# Mutations in an antibody Fv against gacHH

The starting design is an antibody Fv modelled against the Rho GTPase-activating protein gacHH of Dictyostelium discoideum. All structures and binding outcomes here are computed, and none is measured.

Target sequence: SNKESLPFRRDVIEKVINHLRENSLDTEGIFRLSGNMESVRGIVKSFAHGEPNLSFEVHNISNALKHYLRSLDPPLIPYEFFLMLLDARKNEDAETIRNIFWKIPSDNRVVLTLLVDLMVKISENSNVNKMNSKNLSIVFGPTILKPRTPTLDRMALMTETQLQCGIIQTFIEDFHYIF

Starting design: VH: EVQLVESGGDLVQPGGSLRLSCAASGFTFSTYWMHWVRQAPGKGLEWVSFISDSSSTHMYADSVKDRFTISRDNAKKSLYLQMTSLRAEDTAVYYCAKEKESAFDIWGQGTLVTVSS VL: EIVMTQSPATLSVSPGERATLSCRASQSVRVDLHWYQQKPGQAPRRLIYWASTRATGIPARFSGSGSGTEFTLTISSLQSEDFAIYYCQQAYAWPPTFGGGTKVEIK

Numbering runs sequentially along each chain. Heavy-chain Trp33, Phe50 and Thr57 and light-chain Trp94 gather around target Ile138. Beside this largely hydrophobic patch, heavy-chain Ser102 hydrogen-bonds to target Asn135, and light-chain Asp32 to target Asn132. The heavy-chain framework rests against target Met155 and Met158.

## Trial 1: leucine in place of heavy-chain Thr57, glutamate in place of light-chain Ala91

Introducing this pair is predicted to lower binding sharply. Thr57, in CDR-H2, lies against target Ile138 and Thr161, while Ala91, in CDR-L3, makes a backbone hydrogen bond with target Asn132. The mutant cannot be placed reliably on the target, and neither mutation can be blamed separately.

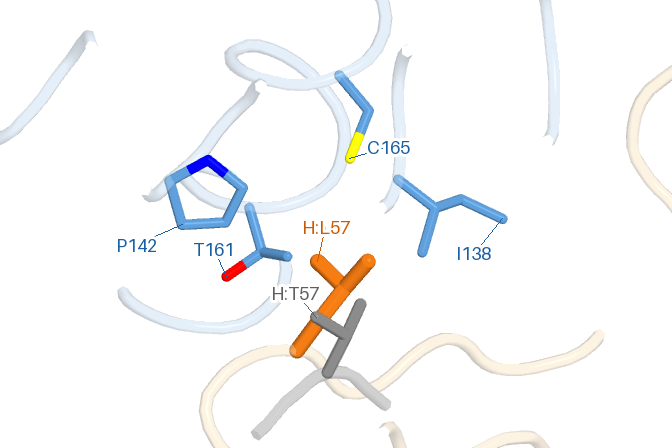
Leucine (orange) in place of heavy-chain Thr57 (gray), with target Ile138, Pro142, Thr161 and Cys165 (blue). Each close-up shows one of several predicted models, with close polar atoms joined by dashes; only those that persist from model to model count as bonds in the text.

## Trial 2: tyrosine and glutamine in place of light-chain Arg30 and Ala91

For the binder carrying both mutations, predicted association is strongly disfavored relative to the working design, still the starting Fv. Arg30, in CDR-L1, only grazes target Ser123, and the mutant has no dependable pose. Both trials so far put a long polar side chain at light-chain position 91, a possible but unproven common cause.

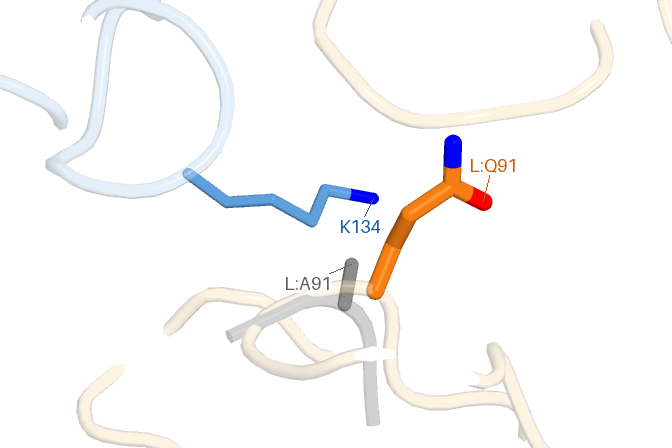
Glutamine in place of light-chain Ala91, with target Lys134.

## Trial 3: valine and aspartate in place of heavy-chain Thr57 and Glu99

Predicted affinity for this pair is improved, and it becomes the working design. Valine exchanges threonine's hydroxyl for a methyl, keeps target Ile138 and Thr161, and adds Pro142 and Cys165, plausibly suiting this mostly nonpolar surface. In CDR-H3, Glu99 skims target Asn135, whereas Asp99 skims Arg32.

Elsewhere, heavy-chain Trp33 gains target Val139 and heavy-chain Phe68 gains a backbone hydrogen bond with target Arg154, while light-chain Tyr92 loses target Glu173. The credit cannot be divided between the mutations.

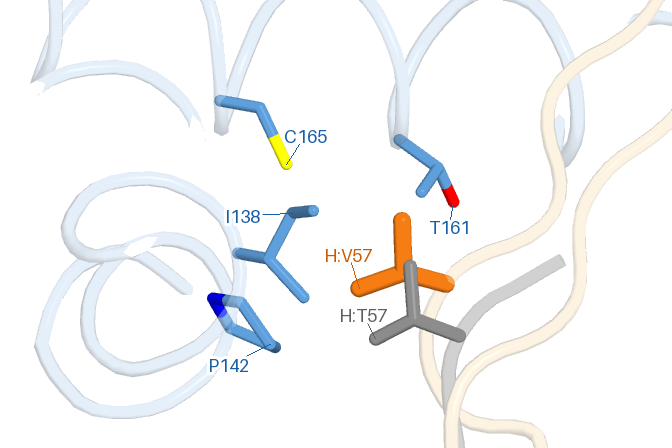
Valine in place of heavy-chain Thr57, with target Ile138, Pro142, Thr161 and Cys165.

## Trial 4: histidine in place of heavy-chain Trp33

Introducing histidine here in CDR-H1 is expected to weaken binding greatly. Tryptophan spans target Arg32, Asn135, Ile138 and Val139, and without it no credible complex emerges. The smaller, more polar ring probably cannot cover the same surface.

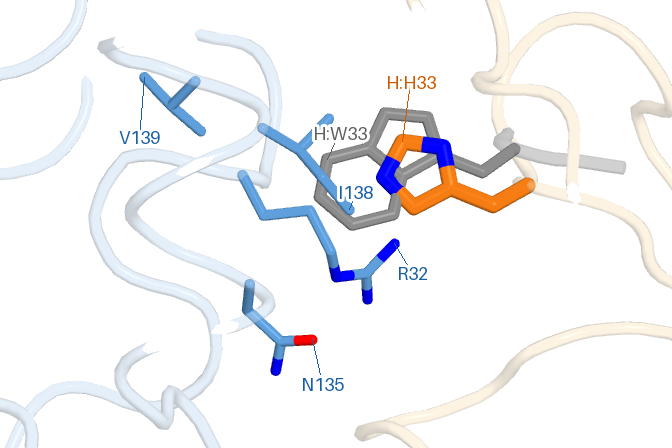
Histidine in place of heavy-chain Trp33, with target Arg32, Asn135, Ile138 and Val139.

## Trial 5: aspartate in place of heavy-chain Trp33

With aspartate at this position, modelled association is heavily disfavored relative to the working design. The Fv's placement is again uncertain. A short, charged side chain seems a poor substitute for an indole lying against target Ile138 and Val139, and Trp33 stays.

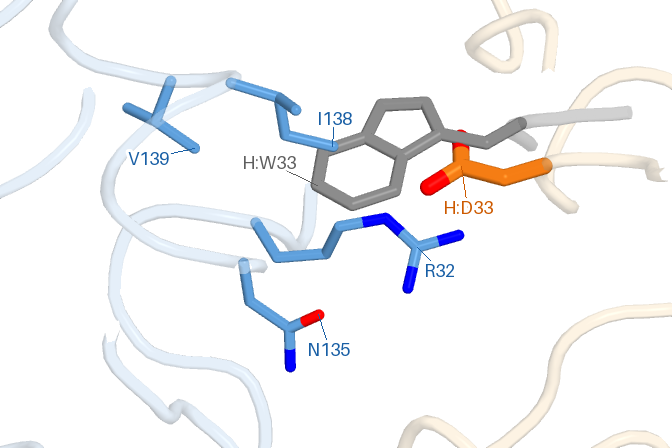
Aspartate in place of heavy-chain Trp33, with target Arg32, Asn135, Ile138 and Val139.

## Trial 6: glutamate in place of heavy-chain Ser54

Computed affinity with glutamate is essentially unaltered, so the mutation is not kept. Ser54, in CDR-H2, has no persistent target contact, whereas Glu54 forms a salt bridge with target Arg70. The cost of desolvating and ordering a flexible side chain may cancel that attraction.

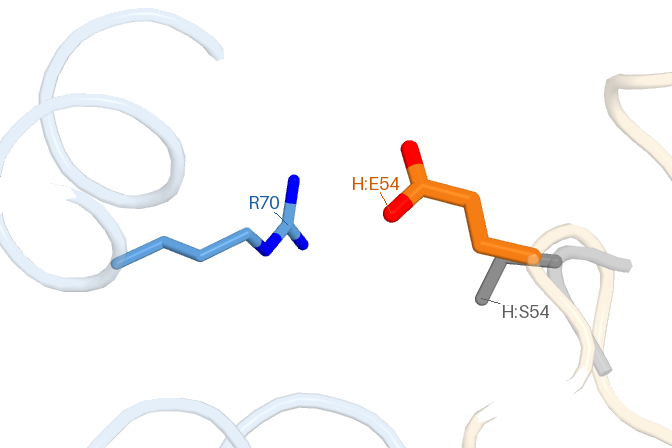
Glutamate in place of heavy-chain Ser54, with target Arg70.

## Trial 7: aspartate in place of heavy-chain Ser54

Introducing the shorter acid is predicted to raise binding, and it joins the working design. Like serine, Asp54 makes no lasting contact with the target, so contacts do not explain the gain. Charge alone seems insufficient, since glutamate brings no benefit.

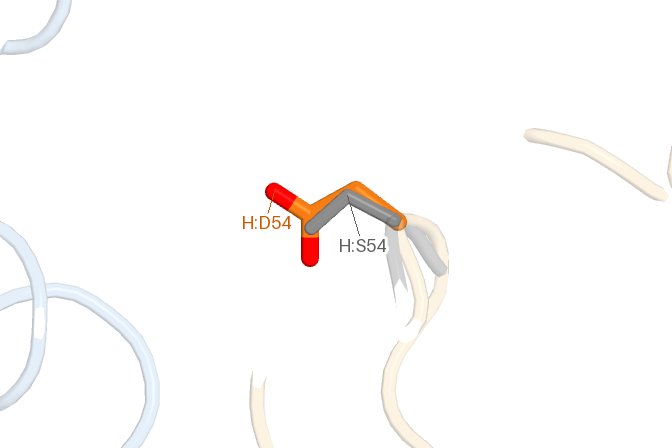
Aspartate in place of heavy-chain Ser54, with no target residue near enough to draw.

## Trial 8: serine in place of light-chain Val31

For the binder carrying this CDR-L1 serine, predicted association is favored over the working design, and the mutation is kept. Both residues merely brush target Asn127, though a hydroxyl may suit that polar neighbor better. Heavy-chain Lys65 gains contacts with target Arg154 and Met158, while light-chain Asp32 loses its packing, and Ala91 its backbone hydrogen bond, with target Asn132. The benefit could therefore be indirect.

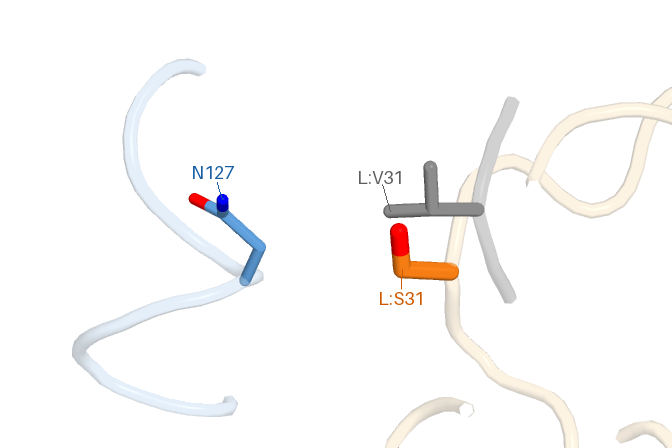
Serine in place of light-chain Val31, with target Asn127.

## Trial 9: threonine in place of heavy-chain Asp99

Predicted affinity with threonine is severely compromised. In the working design, Asp99 now makes a backbone hydrogen bond with target Arg32, but the mutant finds no well-defined binding mode. Losing the charge near that arginine, or adding a branched side chain, may unsettle CDR-H3.

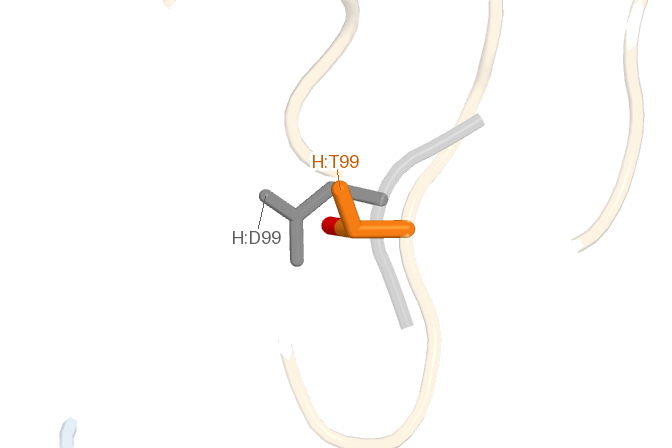
Threonine in place of heavy-chain Asp99, with the old binder overlaid on the new pose and no target residue near enough to draw.

## Trial 10: aspartate in place of heavy-chain Glu101

Introducing this CDR-H3 aspartate is expected to raise binding slightly, and it is carried forward. Either acid touches target Glu28 and Lys130, and either sits close to the like charge of Glu28. These unchanged contacts leave the small gain unexplained.

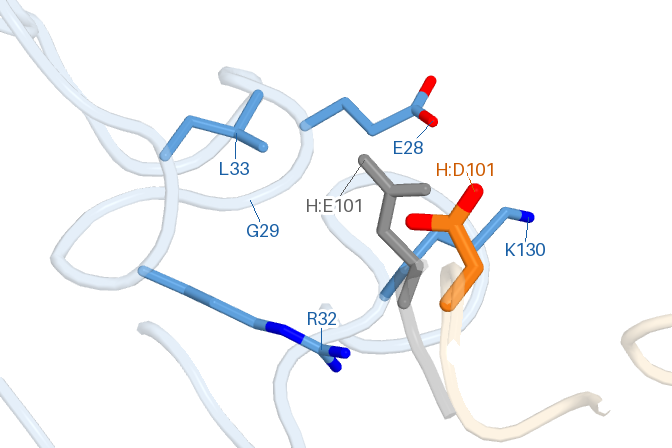
Aspartate in place of heavy-chain Glu101, with target Glu28, Arg32 and Lys130.

## Trial 11: tryptophan in place of heavy-chain Asp99

For the binder carrying tryptophan here, computed association is strongly disfavored. Asp99 by now forms a salt bridge with target Arg32 as well as the backbone hydrogen bond. The mutant yields no trustworthy pose. Tryptophan adds bulk and, like threonine, removes the charge, suggesting that the acid matters.

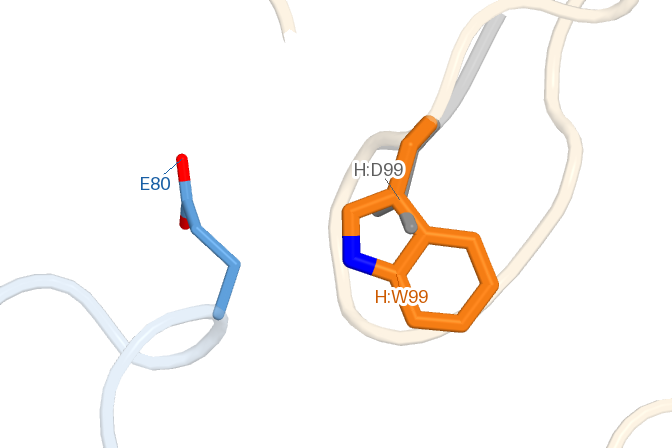
Tryptophan in place of heavy-chain Asp99, with target Glu80 and the old binder overlaid on the new pose.

## Trial 12: serine and tyrosine in place of heavy-chain Trp33 and Val57, lysine in place of light-chain Arg30

Modelled affinity for this combination is greatly reduced, with no reliable placement. Arg30 has no stable contact to lose, but Trp33 and Val57 both press against target Ile138 and its neighbors. Earlier trials make the loss of tryptophan a likely cause, although tyrosine might also crowd valine's site.

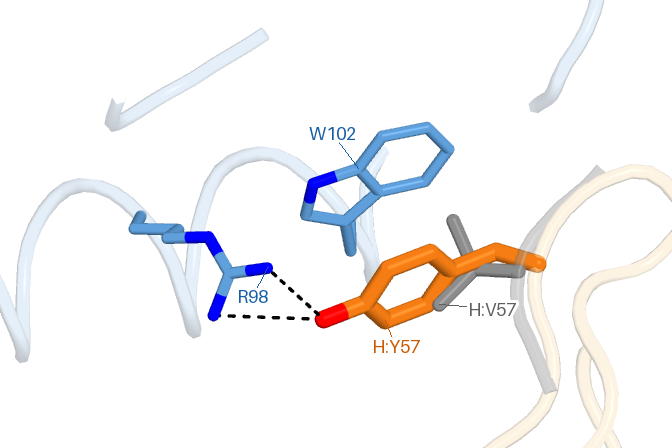
Tyrosine in place of heavy-chain Val57, with target Arg98 and Trp102 and the old binder overlaid on the new pose.

## Trial 13: aspartate in place of heavy-chain Ser102, tyrosine and aspartate in place of light-chain Ala91 and Ala93

Introducing these mutations is predicted to raise binding slightly, and all three are kept. Asp102, in CDR-H3, preserves serine's hydrogen bond to target Asn135 and adds salt bridges to target Arg32 and Lys134. Tyr91 retains the backbone hydrogen bond that Ala91 now makes with Lys134 and also lies against that lysine. Asp93 grazes Lys134, as alanine does, along with target Gln169.

Charge pairing and aromatic packing may both help, but neither is isolated. Because tyrosine fits, size alone at light-chain position 91 is unlikely to explain trials 1 and 2.

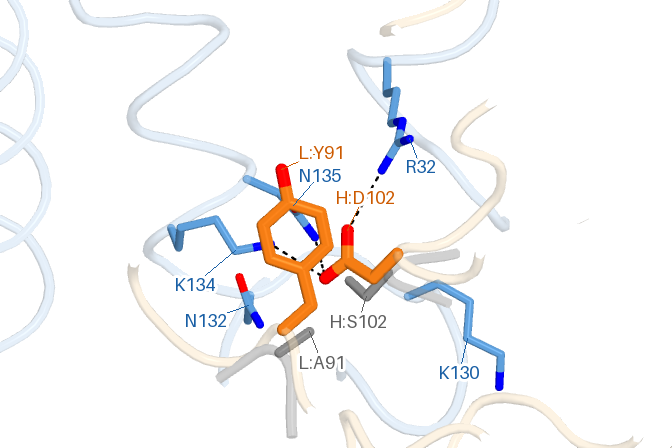
Aspartate in place of heavy-chain Ser102 and tyrosine in place of light-chain Ala91, with target Arg32, Lys134 and Asn135.

## Trial 14: tyrosine, leucine and glutamine in place of heavy-chain Trp33, Ser56 and Asp101

For the binder carrying this set, predicted association is on par with the working design, which stays unchanged. Tyr33 holds target Arg32 and Ile138 but gives up Asn135 and Val139. Leu56, in CDR-H2, meets target Pro142 as serine does. Gln101 still touches target Glu28 and Lys130, without the like-charge pairing. That relief may offset the lost packing, or each mutation may be nearly neutral.

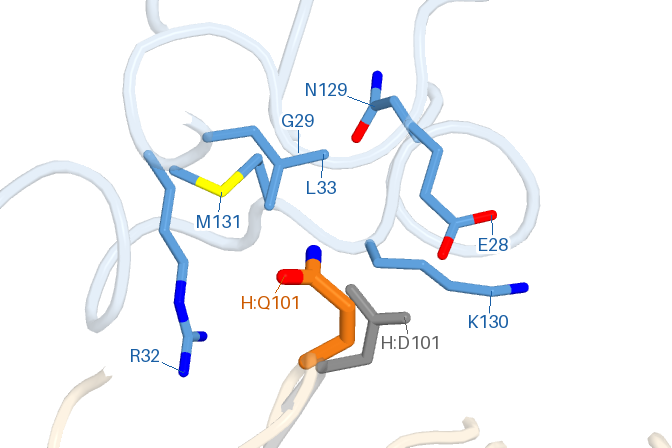
Glutamine in place of heavy-chain Asp101, with target Glu28, Arg32 and Lys130.

## Trial 15: methionine, asparagine and glutamate in place of heavy-chain Ser56, His58 and Lys100

Expected affinity for this set is about the same, and it is not adopted. Met56 keeps the contact with target Pro142. His58 skims target Leu157 and Thr161, and Asn58 only the latter. Position 100 remains at the fringe of target Arg32 with either charge, perhaps too loosely engaged to matter.

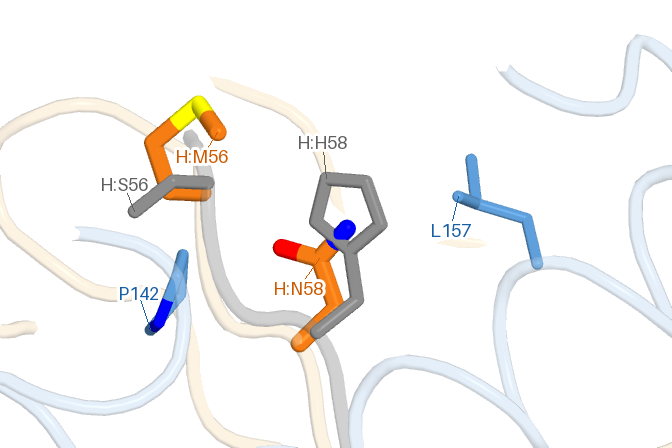
Methionine and asparagine in place of heavy-chain Ser56 and His58, with target Pro142 and Leu157.

## The final design

The best design overall comes from trial 13 and is predicted to bind far better than the start. It carries heavy-chain Asp54, Val57, Asp99, Asp101 and Asp102, with light-chain Ser31, Tyr91 and Asp93. Its interface is modelled with confidence.

Final design: VH: EVQLVESGGDLVQPGGSLRLSCAASGFTFSTYWMHWVRQAPGKGLEWVSFISDDSSVHMYADSVKDRFTISRDNAKKSLYLQMTSLRAEDTAVYYCAKDKDDAFDIWGQGTLVTVSS VL: EIVMTQSPATLSVSPGERATLSCRASQSVRSDLHWYQQKPGQAPRRLIYWASTRATGIPARFSGSGSGTEFTLTISSLQSEDFAIYYCQQYYDWPPTFGGGTKVEIK

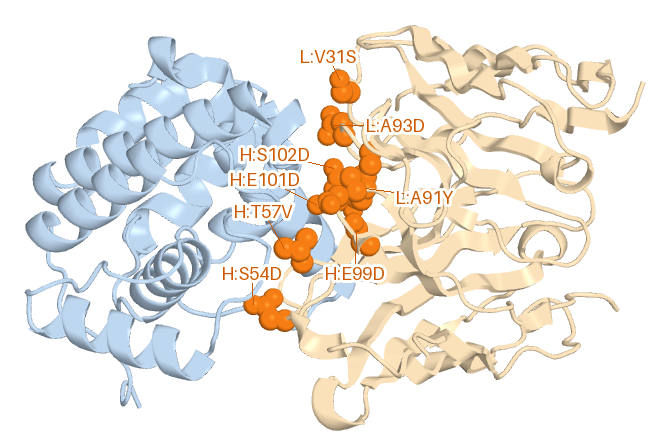
The final complex, with the target pale blue, the binder pale orange and side chains that differ from the start as orange spheres.

## What gacHH wants from a binder

The predictions favor hydrophobic cover around target Ile138: a large aromatic at heavy-chain position 33 and a compact valine at 57, supported by heavy-chain Phe50 and light-chain Trp94. Tryptophan covers the most from position 33, though tyrosine is tolerated in combination.

Next to this patch, they favor aspartates at heavy-chain positions 99 and 102 against target Arg32, with Asp102 and light-chain Tyr91 also engaging target Lys134. At the edges, they prefer light-chain Ser31, which hydrogen-bonds to target Asn127 in the final model, and aspartate over glutamate at heavy-chain position 54 and, slightly, at 101.

The predictions argue against histidine or aspartate at heavy-chain position 33, and threonine or tryptophan at 99. Serine at heavy-chain 33, leucine or tyrosine at heavy-chain 57, and glutamate or glutamine at light-chain 91 are also suspect, although each is tested only alongside other mutations.